The target is thioredoxin from Deinococcus.

Target sequence: MNMHRLNDITFAAGVAEGYTLVDFWAPWCAPCRLIGPVLEELAREYQGRISVAKLNVDESAATALRYRAMSLPTLILFKDGEPVRTTVGAQPKRNLKAMLDSELAQDAD

Starting antibody Fv, numbered sequentially along each chain: VH: EVKLVESGGGLVQPGGSLRLSCATSGFTLSDYNMAWVRQPPGKALEWLAFIRKASFGGTTDYSASVKGRFTISRDNSQSILYLQMNTLRAEDSATYYCARYSKIIPAMAYWGQGTLVTVSA VL: QVLMTQTPLSLPVSLGDQASISCRSSQSLLMVNGNNLLEWYLQKPGQSPKLLIYKGAFRASGVPDRFSGSGSGTDFTLKISRVEAEDLGVYYCFQRTQLPMTFGGGTKLEIK

Here is the predicted structure of the unmutated complex.
Amino acid sequence: MNMHRLNDITFAAGVAEGYTLVDFWAPWCAPCRLIGPVLEELAREYQGRISVAKLNVDESAATALRYRAMSLPTLILFKDGEPVRTTVGAQPKRNLKAMLDSELAQDAD
Amino acid sequence: EVKLVESGGGLVQPGGSLRLSCATSGFTLSDYNMAWVRQPPGKALEWLAFIRKASFGGTTDYSASVKGRFTISRDNSQSILYLQMNTLRAEDSATYYCARYSKIIPAMAYWGQGTLVTVSA
Amino acid sequence: QVLMTQTPLSLPVSLGDQASISCRSSQSLLMVNGNNLLEWYLQKPGQSPKLLIYKGAFRASGVPDRFSGSGSGTDFTLKISRVEAEDLGVYYCFQRTQLPMTFGGGTKLEIK
Repeated sequence: MNMHRLNDITFAAGVAEGYTLVDFWAPWCAPCRLIGPVLEELAREYQGRISVAKLNVDESAATALRYRAMSLPTLILFKDGEPVRTTVGAQPKRNLKAMLDSELAQDAD
Repeated sequence: EVKLVESGGGLVQPGGSLRLSCATSGFTLSDYNMAWVRQPPGKALEWLAFIRKASFGGTTDYSASVKGRFTISRDNSQSILYLQMNTLRAEDSATYYCARYSKIIPAMAYWGQGTLVTVSA
Repeated sequence: QVLMTQTPLSLPVSLGDQASISCRSSQSLLMVNGNNLLEWYLQKPGQSPKLLIYKGAFRASGVPDRFSGSGSGTDFTLKISRVEAEDLGVYYCFQRTQLPMTFGGGTKLEIK
């Protein structure tokens, strides 16, 4: 239901297995507020297949630096702990769905 | 199609050794986590061993009941998963299954038919 | 080691009944990403186990919608809204949040 919050301590375990879409955001980032509702919709639509999480870069600078989330919002799709797709800036839901569906299609049995 | 076929079961004396094979087809074995699970006759399922896909370093883990006696391994070129069973005991008598995890659904979605191991004097 | 306790051990039903099976773990199965790494398997007589439910609540491919999973943390339930003959067998819960991974003891669904 709600997107899960990750931080520098929980990040590695939070993205270690399966697909996780991580929203790198900050309270001062006005465009970040635009994608919040979209990400909640995606979290529901992809339940069981893609987890959706968020990380506040002000609170978790080490992880933000490690993944070079310097322009916000940055969305990174992780597969088994490895980044496989990155978008920067607010994106239409349609574009995010296409990205997610493309990755799931590569792993379909 | 994804297919898993166990073999190598049979009758063995206590203290003996046996190697089970799981022939796999329809997928690249190194890309998937794989497990062995056993079931003694009339009893519950027991998870035994796990080998991670190559991107996770191919690391392994075992249940306490078999750690130090059993070894999970794989030959990616031949697409065969193995379970080497040493120092067998009567309580190791069971049907042994291999199972494959799916990438999107990280659960044991594919199972073989099982192979019977009987440990008896 | 995480202990998985299923109740009841045997569940006699009539066809068409609702069935409910409980699984309790000795430790939380909830991951930091919000996933419960709890699965349900059905083993029909003479067959290999078949995945029914993953992450506590999601049906695997091809599983009828009369099966539903619920719960979080330490308490999980599998429900069958209308039992059919093909649903008979032994149901196992399984956790993989902590090593070693462990099954519950099983619940046999059988005809009265």

Every structure and binding effect described here is computed, not measured.

Adding light V32->F and light N35->S to the starting design is predicted to weaken binding. Light V32 rests against target A13, and light N35 hydrogen bonds to target S51. The candidate cannot be placed reliably on the target, perhaps because the ring is too bulky or the serine too short. The starting design remains the current lead.

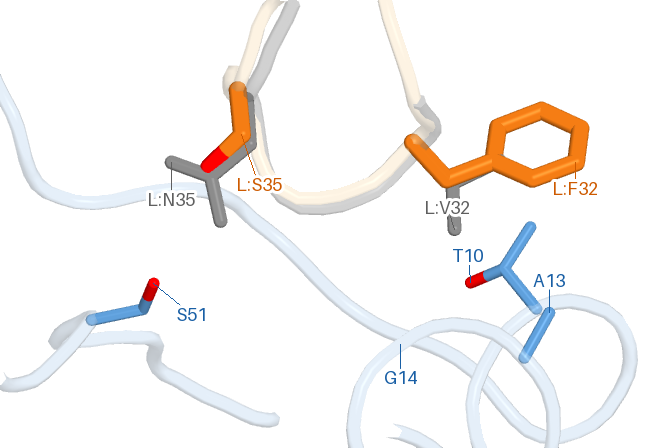
Light V32->F and N35->S beside target T10, A13, G14 and S51, with old side chains gray, new ones orange and target residues blue. The close-ups each come from a single predicted structure, whose polar contacts are dashed; the text counts only contacts that most of the models share.

Swap in heavy K103->T and light V32->I, and the binder is expected to bind much like the current lead. Threonine gives up lysine's salt bridge to target D107, but removes a like charge near target K79, lies against target G18, Y19 and K79, and hydrogen bonds to target D80. Isoleucine reaches target T10 as well as A13. Gains and losses appear to cancel, and neither edit is kept.

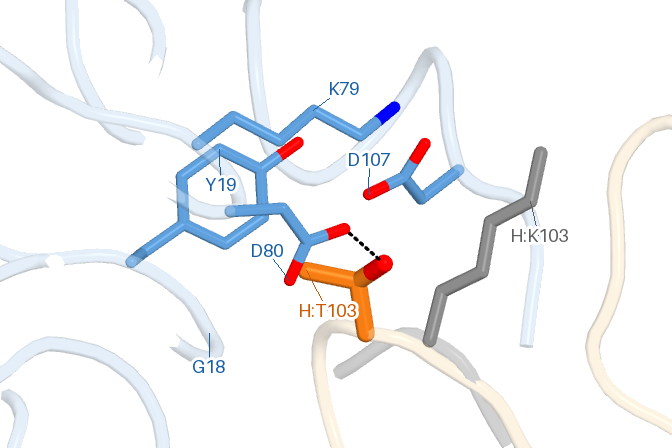
Heavy K103->T with target G18, Y19, K79, D80 and D107.

Carrying heavy Y32->K, the binder is greatly impaired in predicted binding. The tyrosine only grazes target D109, which does not explain why the candidate lacks a dependable pose. The edit is dropped.

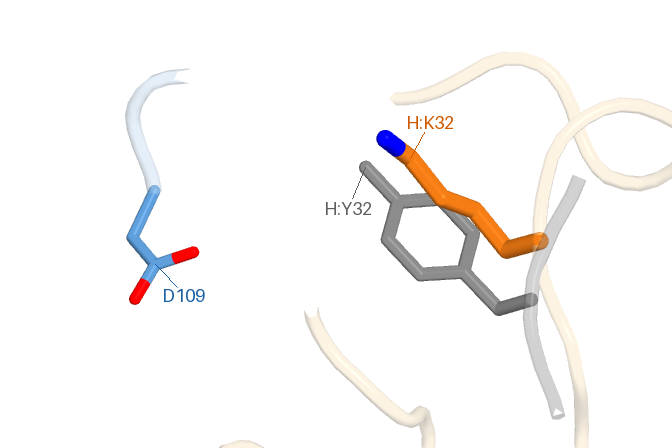
Heavy Y32->K beside target D109.

Upon heavy S102->G, the complex is predicted to form more readily. Serine's hydrogen bond to target D109 goes, but so does the close approach of heavy K103 to target K79. Glycine may give CDR-H3 the freedom to separate these positive charges. The candidate becomes the current lead.

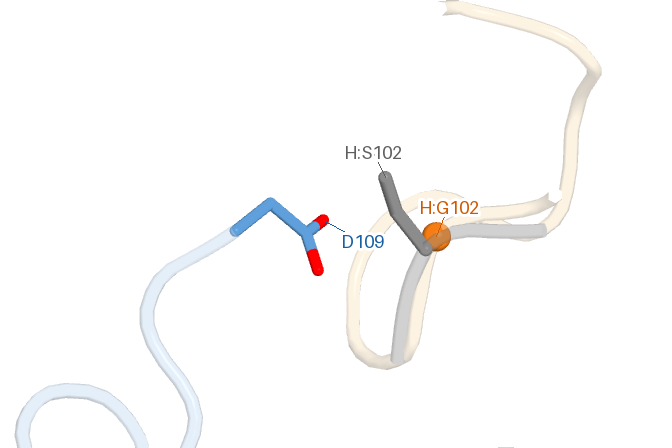
Heavy S102->G beside target D109.

If heavy K103->R goes ahead, the current lead is roughly matched in computed binding. Both side chains are long and positive, and both lie against target D107. The lysine stays.

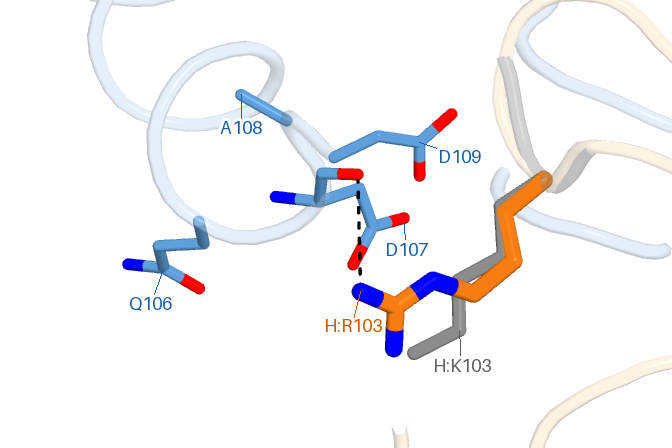
Heavy K103->R with target Q106, D107, A108 and D109.

Adding heavy A54->S, K103->R and P106->G should make little difference to modelled binding. The arginine gains a salt bridge to target D107 and backbone-mediated hydrogen bonds with target K79 and Q106, while the glycine loses proline's packing against target E17. Heavy position 54 has no lasting contact either way. Light V32 also reaches target G14, and the light N33 backbone bonds to target H4. The added contacts bring no net benefit, and the edits are set aside.

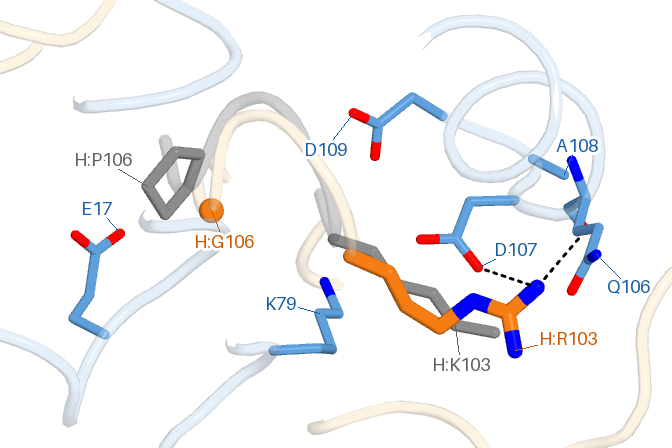
Heavy K103->R and P106->G with target E17, K79 and Q106 through D109.

Swap in light Y54->F, and predicted affinity ends up about where it was. Either ring covers target G48, suggesting that the hydroxyl contributes little at this framework position. The current lead keeps its tyrosine.

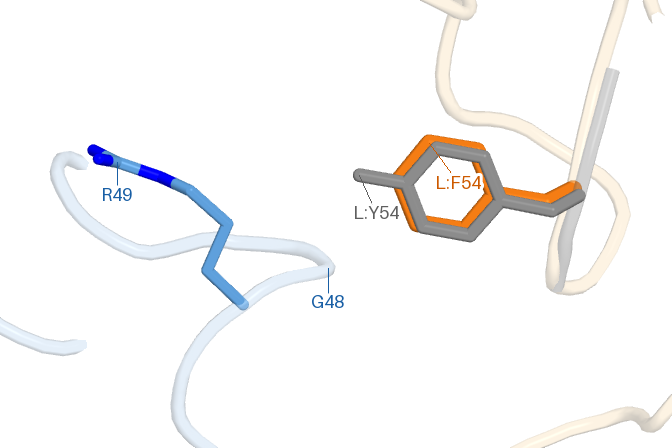
Light Y54->F beside target G48 and R49.

Carrying heavy Y32->G, K103->R and P106->G, the binder improves on the current lead in predicted binding. Heavy position 32 has no lasting contact before or after, the arginine only brushes target K79 and the D107 to D109 tail, and proline's contact with target E17 disappears. The gains lie elsewhere: heavy Y110 settles against target D109, light V32 meets target G14, and light N33 leaves that glycine for a hydrogen bond to the target E17 backbone.

The new glycines may let the loops reseat. The earlier candidate with heavy A54->S in place of Y32->G merely tied, which points toward heavy position 32 without isolating it. All three edits enter the current lead.

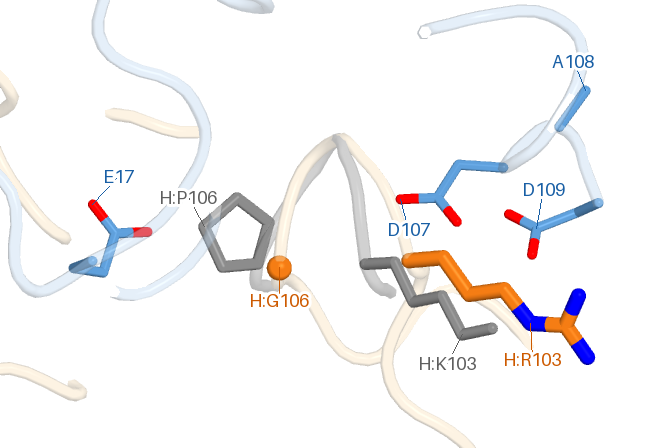
Heavy K103->R and P106->G with target E17, D107, A108 and D109.

Upon heavy R100->L, heavy Y110->L and light F58->T, the complex is expected to form far less readily. In the current lead, heavy R100 makes a salt bridge to target D109, heavy Y110 hydrogen bonds to it, and light F58 covers target Q47 and G48. Leucines cannot supply those polar bonds, and threonine offers less surface than a ring. Any of these changes could explain why no reliable pose emerges, and none is kept.

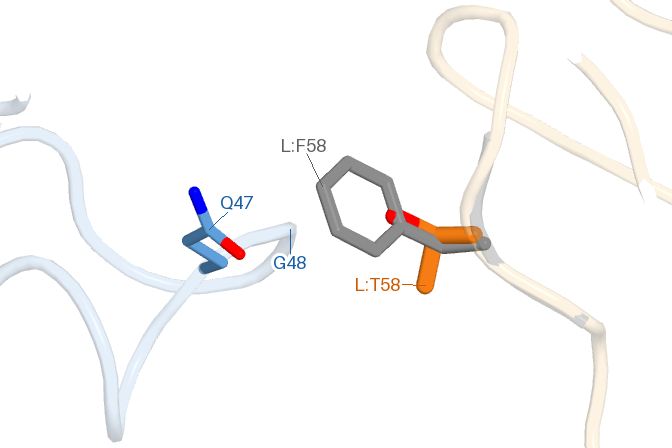
Light F58->T, overlaid on the earlier design's pose, with target Q47 and G48.

If light N33->A and F58->R go ahead, the current lead is predicted to remain much the better binder. Alanine cannot reproduce asparagine's hydrogen bonds to target E17, and a flexible, charged arginine may be a poor substitute for the ring on target Q47 and G48. The candidate's placement is uncertain, and it is discarded.

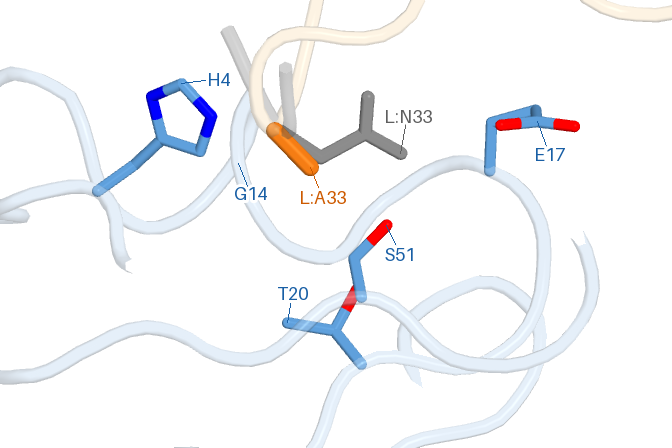
Light N33->A, overlaid on the earlier design's pose, with target H4, G14, E17, T20 and S51.

Adding heavy R100->Y, heavy G102->R and light F58->Y should make computed binding far weaker. The edits remove the charge paired with target D109, put a long side chain where glycine just reached that residue, and add a hydroxyl to the ring on target Q47 and G48. No trustworthy pose results, so moving the arginine along the loop apparently fails to rescue this combination. The current lead stands.

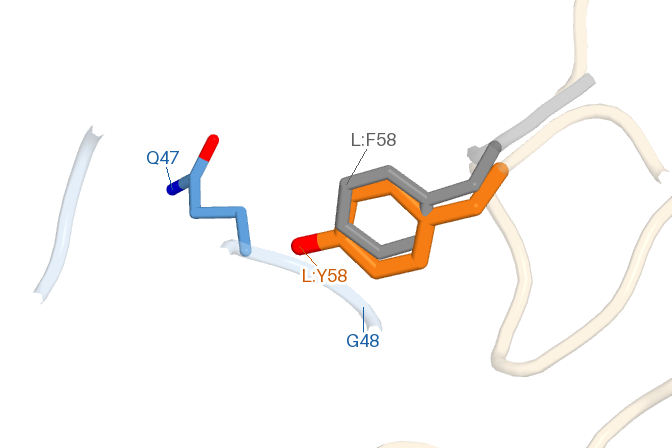
Light F58->Y beside target Q47 and G48.

Swap in light L30->V, and the binder is predicted to perform like the current lead. Neither residue makes steady contact with the target from this CDR-L1 position, and the leucine is retained.

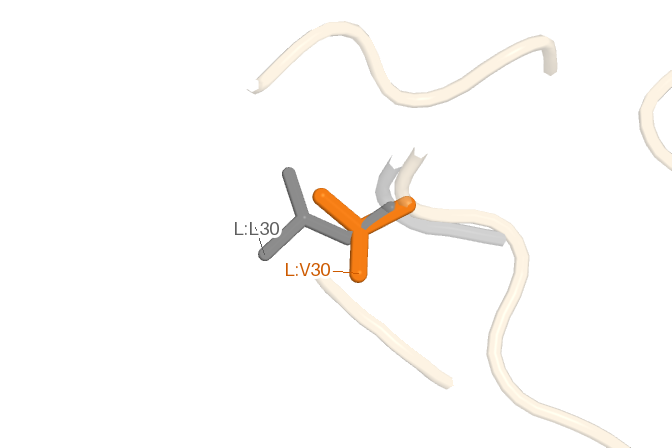
Light L30->V, with no target residue near enough to draw.

Carrying heavy I104->P, the binder is severely impaired in modelled binding. Isoleucine nestles against target R49, L104 and D107, whereas the candidate finds no convincing placement. Proline probably both shrinks this packing surface and constrains the CDR-H3 backbone. The edit is rejected.

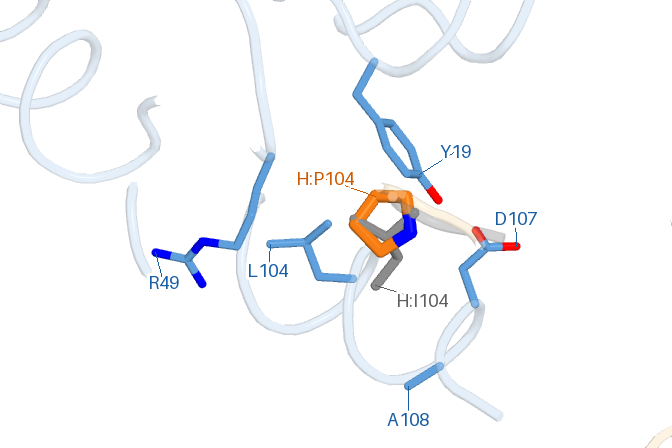
Heavy I104->P with target Y19, R49, L104, D107 and A108.

Upon heavy G102->S and Y110->K, the complex is computed to form more readily. The restored serine hydrogen bonds to target D109, while lysine keeps only a glancing contact where tyrosine bonded to and packed against that residue. Heavy R103 gains a hydrogen bond to the target E103 backbone.

Extra positive charge may suit the acidic tail even without a salt bridge. Since glycine was favored over this serine earlier, either the lysine drives the gain or the serine's value depends on its neighbors. Both edits join the current lead.

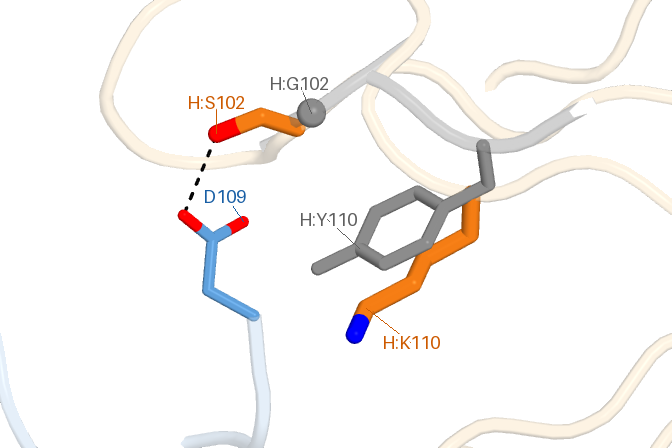
Heavy Y110->K and G102->S beside target D109.

If heavy R103->Y and light Y54->V go ahead, the current lead is expected to be the better binder by far. Heavy R103 now hydrogen bonds to target Y19 and the backbone of target E103 and L104, a network tyrosine is unlikely to reproduce. Valine also removes the ring over target G48. With no dependable pose and both changes made together, the cause stays open, and both are dropped.

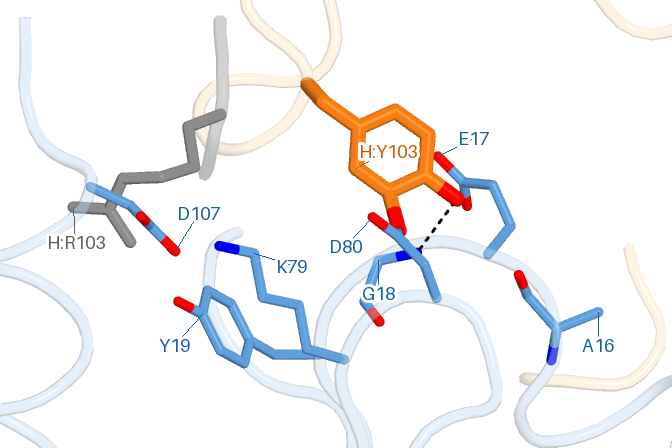
Heavy R103->Y with target A16 through Y19, K79, D80 and D107.

Adding light N33->E is predicted to weaken binding greatly. The neutral asparagine touches target G14 and hydrogen bonds to both the backbone and side chain of target E17. Glutamate lacks the amide donor and would set one negative charge against another, a likely reason the candidate cannot be placed with confidence. The asparagine stays.

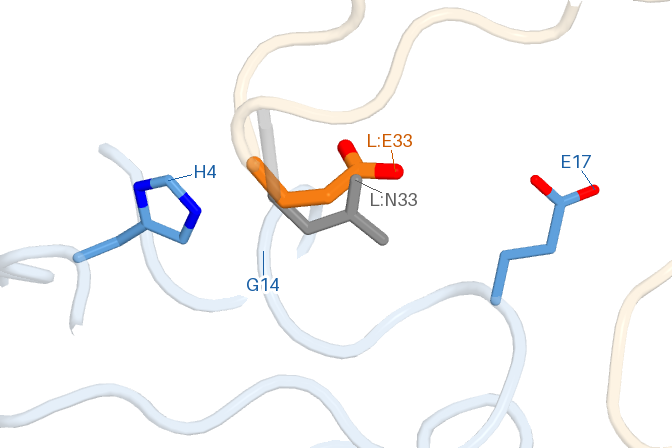
Light N33->E with target H4, G14 and E17.

Swap in heavy S102->I and R103->I, and the binder ends up far weaker in the prediction. Heavy I102 only skims target D107 and D109, and heavy I103 lies against target Y19 and K79, without the former hydrogen bonds. The salt bridges from heavy K53 to target D80 and from heavy R100 to target D109 vanish too. Nonpolar packing seems unable to replace this polar network, and neither edit is kept.

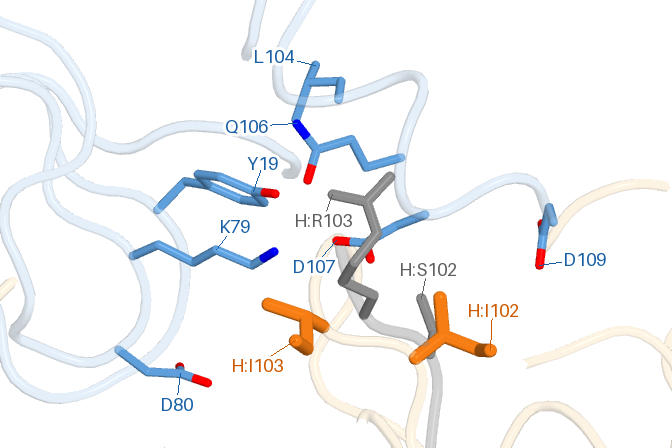
Heavy R103->I and S102->I with target Y19, K79, D80, L104, Q106, D107 and D109.

The best design overall carries heavy Y32->G, K103->R, P106->G and Y110->K, with heavy S102 restored and the light chain unchanged. It is predicted to bind far better than the starting design, and its interface is modelled with confidence.

Final sequence: VH: EVKLVESGGGLVQPGGSLRLSCATSGFTLSDGNMAWVRQPPGKALEWLAFIRKASFGGTTDYSASVKGRFTISRDNSQSILYLQMNTLRAEDSATYYCARYSRIIGAMAKWGQGTLVTVSA VL: QVLMTQTPLSLPVSLGDQASISCRSSQSLLMVNGNNLLEWYLQKPGQSPKLLIYKGAFRASGVPDRFSGSGSGTDFTLKISRVEAEDLGVYYCFQRTQLPMTFGGGTKLEIK

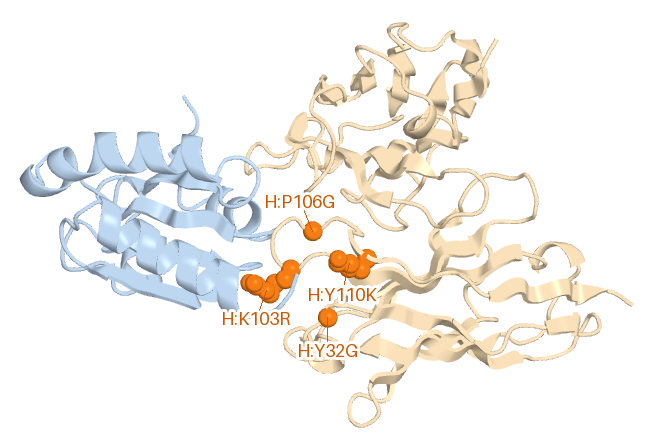
The final complex, with the target pale blue, the binder pale orange and side chains that differ from the start as orange spheres.

The predictions favor a binder that meets the target's acidic tail with positive charge and hydrogen bond donors. Heavy R100 and S102 hold target D109, with heavy K110 nearby, and heavy R103 links target Y19 to the backbone of target E103 and L104. Heavy I104 supplies nonpolar bulk against target R49 and L104, while heavy K53 and F56 engage target D80. Glycines at heavy 32 and 106 are favored in combination with heavy R103.

On the light chain, the favored design has a neutral amide at N33 and a positive R96 facing target E17, a hydrogen bond from N35 to target S51, a compact V32 on target A13 and G14, and rings at 54 and 58 over the target's Q47 and G48 loop.

The clearest things to avoid, each predicted to be damaging on its own, are glutamate at light 33, proline at heavy 104 and lysine at heavy 32. Replacing heavy R100 or R103 with uncharged residues, or removing the light chain's contacting rings, also looks costly, although that evidence comes only from combined edits.